Biochemist: A methionine on one of the target's helices sits amid a cluster of binder side chains. The target is a DUF3168 domain-containing protein from Comamonadaceae, and the binder is an 88-residue minibinder.

Target: MSLEADFTQLIMMLCPRITPDVADVGTQTPYVIWEQVGGTSLRFLDGTAADKRRAEIQFTVWHTTRGAANALMLQIEDLLCTSTATLQAQPLGGLGAGFDDADELKGAVMSFSIWGAR

Starting binder: SNSSSSRSAEFVALLQEIFEEIQKILAEIAEELKDSENIDFEEILKIVREKVYEKFKDVDLDDRLISLANAMIENNVEILVEELRARQ

Computed backbone of the complex, before any changes:
């Protein structure tokens, strides 16, 4: 199972509305969006792939209030960083903010360097 | 240091067991309240907390796991209540 499937399975326990890139039309808050923004692939000297890789993943929590968005993102941070048997996540900086004028949603943004299954 | 990998595996497995129990309890509550006109978040939250704590009362839970379990309960109860109210 890939590192993306692994962090999705973990985060679903805190918020079942998690999708890559964009949420389905009509998705109610809270929901979590993720996208890969970087990473490292590993190869052995014979050119074969390693069984692990590093992905840089940006998560965005959308919610109705700033406090609720921030709280869920910090819970996700705690979950990812303590679930070390599944994957190894390290924050890349701190909590950022987003805002969606059209729907008046509050976004909490955090990126992680995640080592896990290829 | 010598058992950190084993403790981490136990942590994740236990967290998943707690989540599965929360989902079972919420499914039972959803069935009981499917025709109800009055959906009370605090009452449901209290019921779910009590059932989860009773189920895991004999398990040695550290503070990190307790914190995440409480977050899982509150977040998933909130979603259930929203969904039940939306069906009115």
């Amino acid at each position: 199972m890939s590192l993306e499937a692994d962090f999705t399975q973990l985060i679903m326990m805190l918020c079942p509305r998690i999708t890559p890139d964009v949420a389905d039309v009509g998705t109610q808050t809270p929901y979590v969006i993720w996208e890969q923004v970087g990473g490292t692939s590993l190869r052995f000297l014979d050119g074969t792939a390693a069984d692990k890789r590093r992905a840089e993943i940006q998560f965005t929590v959308w919610h109705t209030t700033r406090g609720a968005a921030n709280a869920l993102m910090l819970q996700i941070e705690d979950l990812l960083c303590t679930s070390t048997a599944t994957l190894q996540a390290q924050p890349l900086g701190g909590l950022g903010a987003g805002f969606d004028d059209a729907d008046e949603l509050k976004g909490a943004v955090m990126s992680f360097s995640i080592w896990g299954a290829r | 240091s010598n058992s950190s990998s084993s403790r981490s595996a136990e942590f994740v497995a236990l967290l998943q067991e707690i989540f599965e129990e929360i989902q079972k309890i919420l499914a039972e509550i959803a069935e009981e309240l499917k025709d109800s006109e009055n959906i009370d978040f605090e009452e449901i939250l209290k019921i779910v907390r009590e059932k989860v704590y009773e189920k895991f009362k004999d398990v040695d839970l550290d503070d990190r796991l307790i914190s995440l379990a409480n977050a899982m309960i509150e977040n998933n109860v909130e979603i259930l209540v929203e969904e039940l109210r939306a069906r009115q």

Structural biologist: That is Met13, contacted by the binder's first and third helices. All structures and effects here come from computation, not experiment. Each design mutates the best binder so far, the incumbent.

Biochemist: Take L68A with E82L. Binder Leu68 rests on target Leu79, and Glu82 forms a salt bridge with target Arg17. Is predicted binding up, down or flat?

Structural biologist: Down. Ala68 has no steady contact, Leu82 only grazes target Thr29 and Pro30, and binder Asn75 loses a backbone hydrogen bond. Losing either the hydrophobic contact or the charge pair could be responsible.

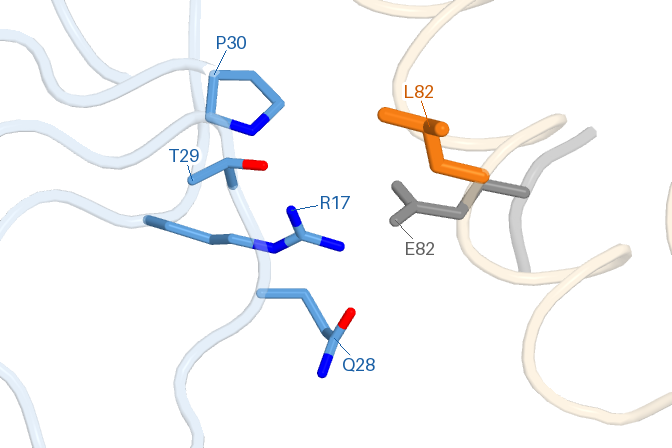
E82L near target Arg17, Thr29 and Pro30, with the old side chain gray, the new one orange and target residues blue. These views use one predicted model apiece and draw its polar contacts as dashes; a bond that most other predictions lack is treated as absent in the text.

Biochemist: Binder Asn75 hydrogen-bonds to the target's Gln75 and Leu14 backbone, and Asn76 to its Met13 backbone. What's the predicted outcome of N75L with N76R?

Structural biologist: A large reduction. Leu75 lies against target Cys15 and Pro30, while Arg76 meets Pro16 and bonds to the Met12 backbone. The short amides probably supply a precise fit that these new contacts cannot replace.

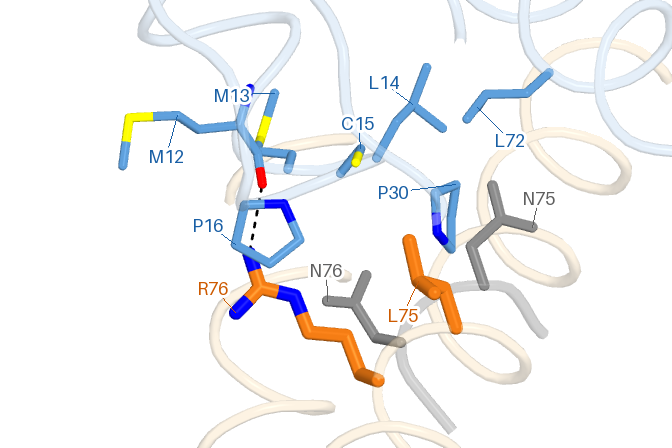
N75L and N76R with target Met12 through Pro16 and Pro30.

Biochemist: Would R64L with E82Y be expected to bind better or worse? Binder Arg64 brushes target Thr82, and Glu82 has its salt bridge.

Structural biologist: Much worse. Leu64 meets target Asp78 and Thr82, and Tyr82 hydrogen-bonds to target Gln28. But the Arg17 pairing goes, as does the bond between binder Asn75 and target Gln75, which may outweigh those gains.

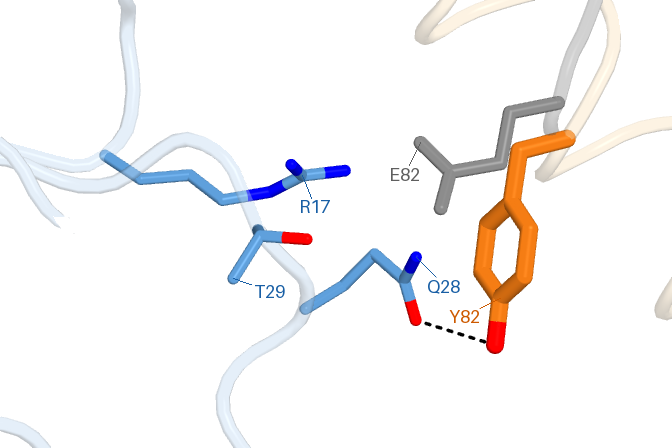
E82Y near target Arg17, Gln28 and Thr29.

Biochemist: Binder Ala71 sits against target Gln75, and Ile79 against Pro16 and Arg17. Up, down or flat in the prediction for A71L with I79V?

Structural biologist: Sharply down, with no reliable placement of the binder. Leucine may crowd a tight spot, or valine may cover the target loop too thinly.

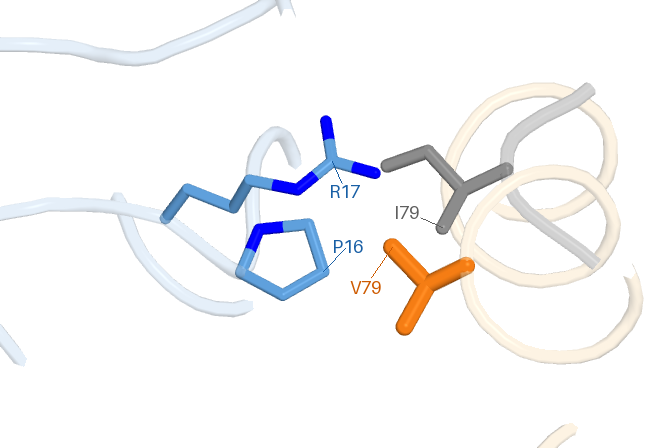
I79V beside target Pro16 and Arg17.

Biochemist: Binder Ser8 hydrogen-bonds to the target's Thr84–Ala85 loop, and Ala9 skims Ala85. What's the computed outcome of S8H with A9E?

Structural biologist: No meaningful shift, so the incumbent stays. His8 keeps a bond to Thr84 but loses those to the backbone, and Glu9 leans on Ala85. This edge seems accommodating.

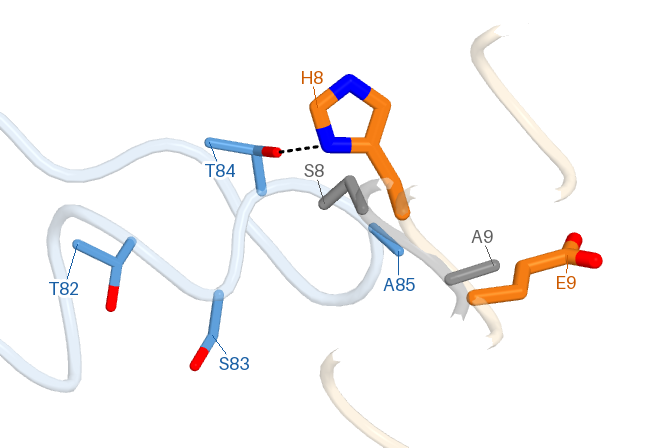
S8H and A9E along target Thr82 through Ala85.

Biochemist: Binder Phe19 lies on target Met13, whose backbone bonds to Asn76. Is F19G with N76K predicted to bind better or worse?

Structural biologist: Far worse, and the model cannot settle on a complex. Glycine removes the side chain and tends to loosen helices, while lysine may not reproduce the amide's bond. Either could matter.

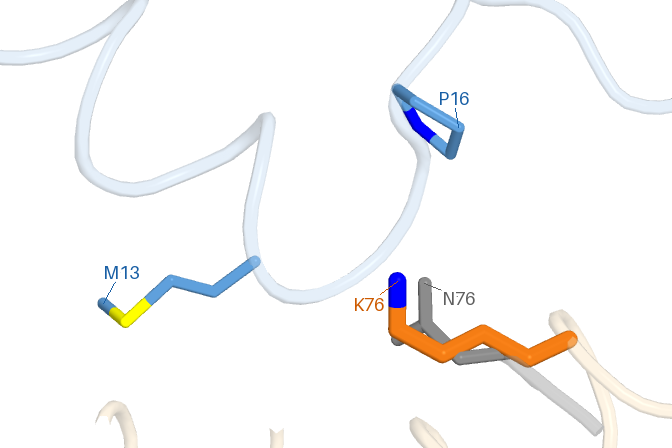
N76K near target Met13 and Pro16.

Biochemist: Now L68Y with E78T. Binder Leu68 contacts target Leu79, and Glu78 just reaches His63. Which way does predicted binding go?

Structural biologist: Steeply down. Tyr68 touches target Leu14 and Leu79 and makes hydrogen bonds, including one to Asp78, while Thr78 grazes Thr29. Yet binder Phe11 leaves target Thr82, and Ser8 shifts its contacts. The larger ring may displace the first helix.

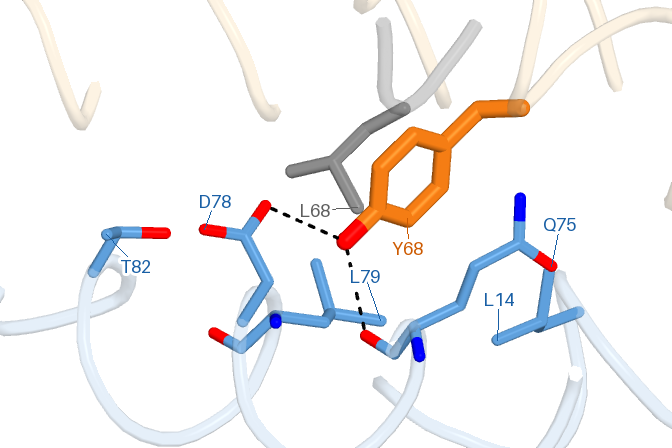
L68Y among target Leu14, Gln75, Asp78, Leu79 and Thr82.

Biochemist: Binder Met72 presses on target Met13, and Glu82 pairs with Arg17. What's the modelled outcome of M72A with E82D?

Structural biologist: A large reduction. Ala72 hardly reaches target Met13 or Leu14, and Asp82 keeps the charge but loses the salt bridge. Binder Phe11 also loses its contact. Both replacements look too short, though their effects cannot be separated.

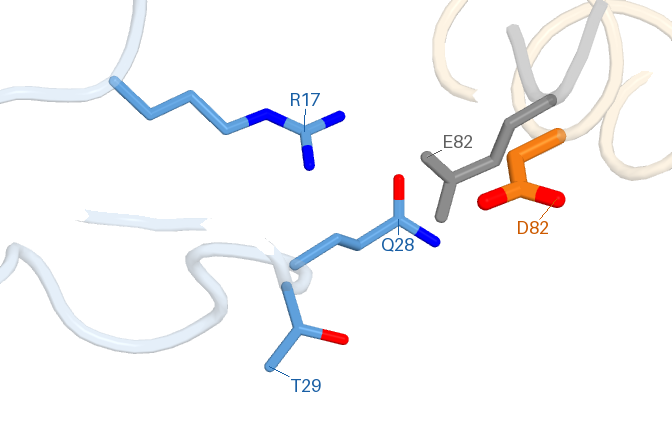
E82D near target Arg17, Gln28 and Thr29.

Biochemist: Would F19M with L68R be expected to bind better or worse? The original residues cover target Met13 and Leu79, respectively.

Structural biologist: Much worse, with no trustworthy docked arrangement. Placing a charge against Leu79 is a plausible cost, but the methionine may contribute too.

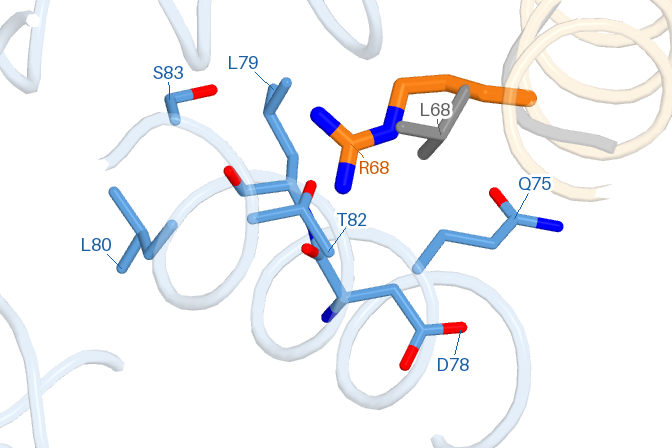
L68R laid onto the earlier design's pose, near target Asp78, Leu79 and Thr82.

Biochemist: Binder Gln16 lightly touches target Gln9 and Met13, and Phe19 rests on Met13. Is the prediction up, down or flat for Q16M with F19N?

Structural biologist: Flat, so neither is kept. Met16 settles against Gln9, Asn19 still contacts Met13, and binder Met72 picks up target Leu14. The ring at 19 seems dispensable here, though Met16 could be compensating.

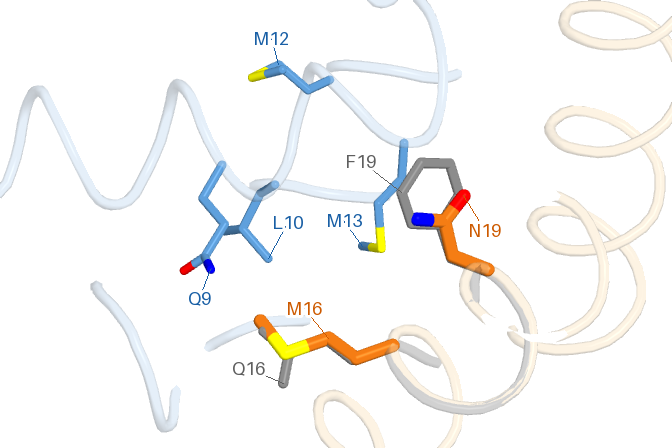
Q16M and F19N with target Gln9, Leu10, Met12 and Met13.

Biochemist: What's the predicted outcome of Q16F with R64K? Binder Gln16 has those light contacts, and Arg64 brushes target Thr82.

Structural biologist: An improvement, making this the incumbent. Phe16 spreads over target Gln9, Leu10 and Met13, while Lys64 still only brushes Thr82. Burying more nonpolar surface under the ring is the likely reason, although the mutations come as a pair.

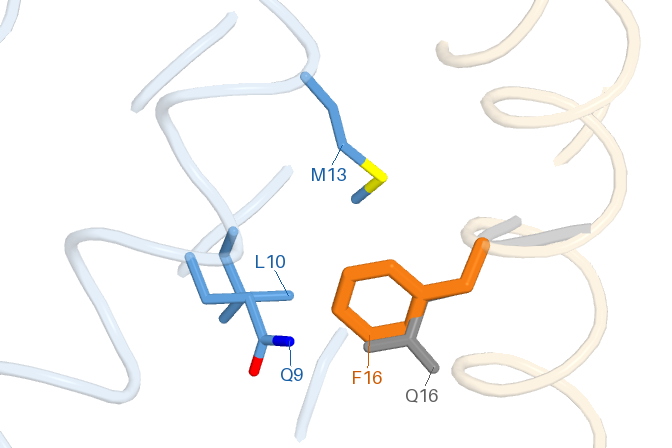
Q16F beside target Gln9, Leu10 and Met13.

Biochemist: Binder Val12 sits on target Ser83, and Met72 on Met13. Does V12I with M72Y model as better or worse?

Structural biologist: Far worse than the incumbent, and the binder's position becomes uncertain. Both side chains grow, and a rigid tyrosine may fit poorly where flexible methionine did.

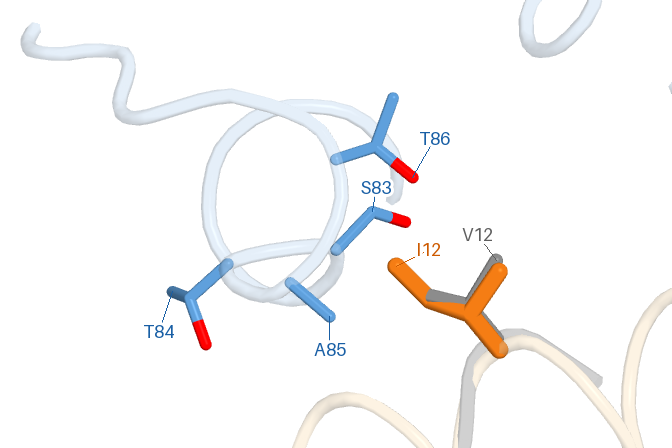
V12I laid onto the earlier design's pose, beside target Ser83 through Thr86.

Biochemist: Consider F19Q with L68I. Binder Phe19 contacts target Met13, and Leu68 now touches both Asp78 and Leu79. Is expected binding up, down or flat?

Structural biologist: A long way down. Gln19 retains Met13 and Ile68 retains Leu79, but the Asp78 contact goes, and binder Phe16 leaves target Leu10. These modest changes don't explain so large a drop. Isoleucine's branching near the backbone is one suspect.

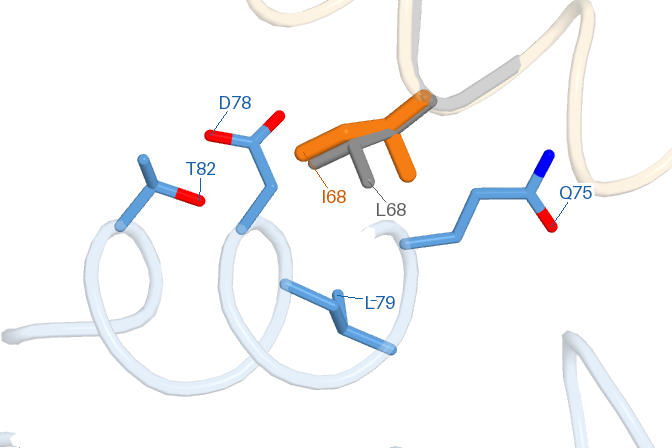
L68I near target Gln75, Asp78, Leu79 and Thr82.

Biochemist: What's the computed outcome of V12I with E82Q? Binder Val12 contacts target Ser83, and Glu82 pairs with Arg17.

Structural biologist: An improvement, and both mutations join the incumbent. Ile12 stays on Ser83. Gln82 hydrogen-bonds to target Arg17 and the Thr29 backbone and lies against Gln28, perhaps because an amide both donates and accepts hydrogen bonds. Binder Leu15 also engages Met13, while Phe16 gives up Leu10. Neither mutation can take sole credit, but this points to Tyr72 as the trouble in the earlier V12I design.

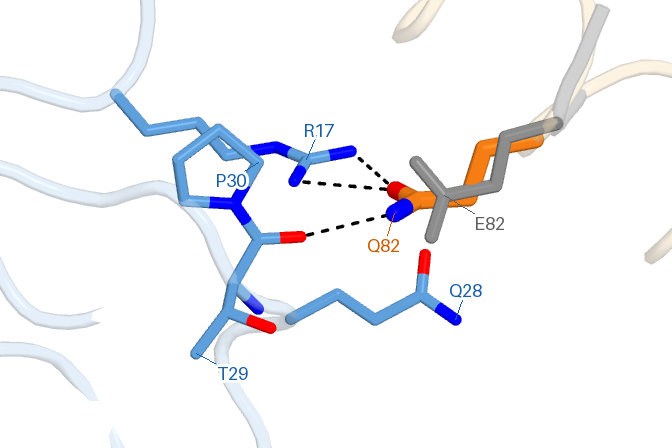
E82Q among target Arg17, Gln28, Thr29 and Pro30.

Biochemist: Binder Ser6 has no lasting target contact, while Ser8 bonds to target Thr84 and touches Ala85. Would S6M with S8G be predicted to bind better or worse?

Structural biologist: Neither; about the same, and the incumbent stands. Met6 finds no steady partner and Gly8 only skims Ala85. The serine's bond apparently adds little, perhaps because water competes for it.

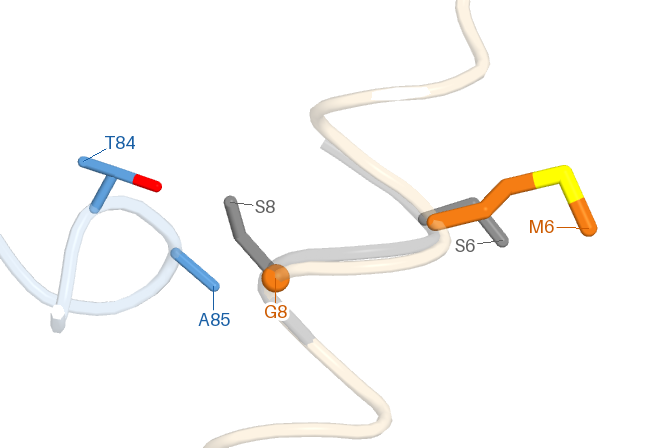
S8G and S6M, shown with target Thr84 and Ala85.

Biochemist: Binder Glu78 grazes target His63, and Glu83 now only grazes Arg17. Up, down or flat in the model for E78F with E83D?

Structural biologist: Flat, so they are set aside. Phe78 meets target Pro30 and His63, and Asp83 forms a salt bridge with Arg17. Binder Asn75, however, loses its bond to the target's Leu14 backbone, so gains and losses may cancel.

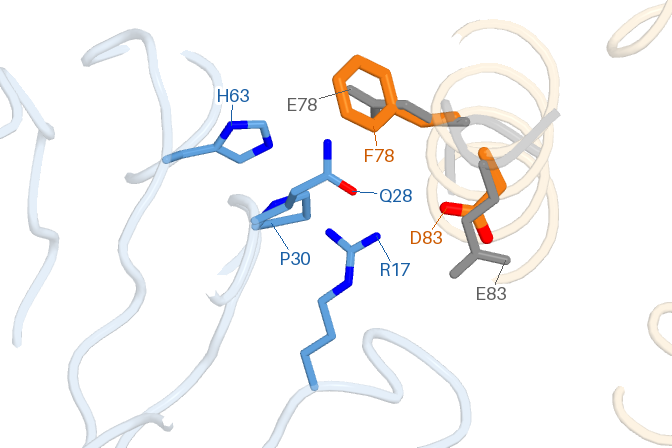
E78F and E83D with target Arg17, Gln28, Pro30 and His63.

Biochemist: What's the predicted outcome of S8G with D60P? Binder Ser8 bonds to target Thr84, and Asp60 sits in a loop without steady target contact.

Structural biologist: No meaningful shift, and no change of incumbent. Gly8 again skims Ala85, and Pro60 stays off the interface. That supports a minor role for the serine.

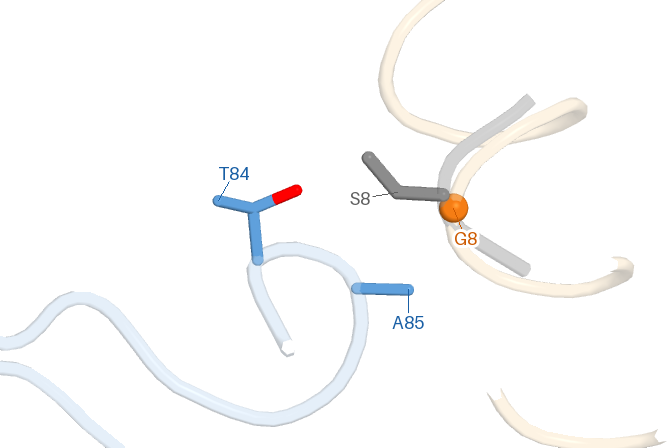
S8G beside target Thr84 and Ala85.

Biochemist: Binder Ala71 abuts target Gln75, and Gln82 engages Arg17, Gln28 and Thr29. Is A71L with Q82I expected to bind better or worse?

Structural biologist: Much worse, with no dependable binding geometry. Isoleucine cannot make glutamine's side-chain hydrogen bonds. Both designs containing Leu71 also end this way, suggesting there is little room at 71.

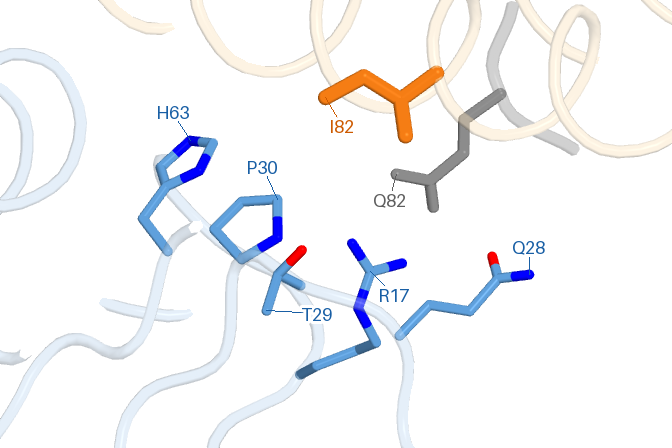
Q82I near target Arg17, Gln28, Thr29 and Pro30.

Biochemist: Binder Ser5 makes no steady contact, and Phe16 covers target Gln9 and Met13. Is predicted binding up, down or flat after S5I with F16P?

Structural biologist: Down. Ile5 has no partner, and Pro16 scarcely reaches Met13. Binder Ser8 loses its contacts, though Ile12 gains target Ala85. Proline removes the aromatic surface and probably distorts the first helix.

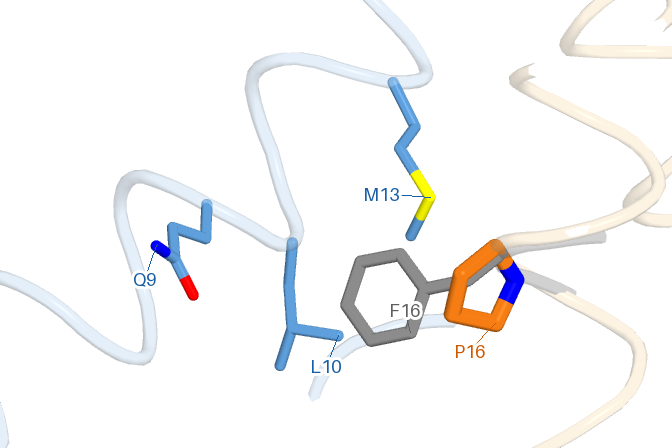
F16P near target Gln9, Leu10 and Met13.

Biochemist: Which design comes out best overall?

Structural biologist: The one carrying V12I, Q16F, R64K and E82Q. It is predicted to bind better than the starting design, with a confidently modelled interface.

Final binder: SNSSSSRSAEFIALLFEIFEEIQKILAEIAEELKDSENIDFEEILKIVREKVYEKFKDVDLDDKLISLANAMIENNVEILVQELRARQ

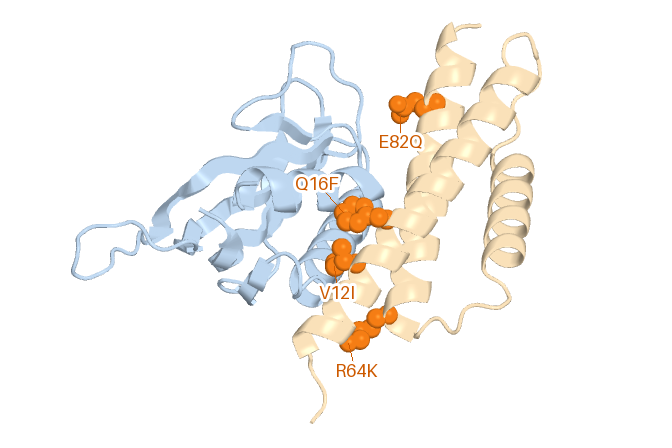
The whole final complex, with the target pale blue, the binder pale orange and side chains that differ from the start as orange spheres.

Biochemist: So what does this target want from a binder?

Structural biologist: The predictions favor a largely hydrophobic cover for target Met13, made of binder Leu15, Phe16, Phe19 and Met72, although position 19 accepts asparagine alongside Met16. They favor leucine at 68 against target Leu79 and a small residue at 71 against Gln75. Binder Phe11, Ile12 and Ile79 extend the packing to target Thr82, Ser83 and Pro16, respectively.

The preferred polar contacts are binder Asn75 and Asn76 bonding to the target's backbone, and glutamine at 82, long enough to link target Arg17 and Thr29. Binder positions 6, 8, 9 and 60 look forgiving.

Since the mutations come in pairs, the warnings are provisional: avoid replacing Leu68 or Met72, enlarging Ala71, giving up the two asparagines, putting proline at 16, or placing a short or hydrophobic side chain at 82. Extra contacts do not reliably improve predicted binding when existing ones are lost in exchange.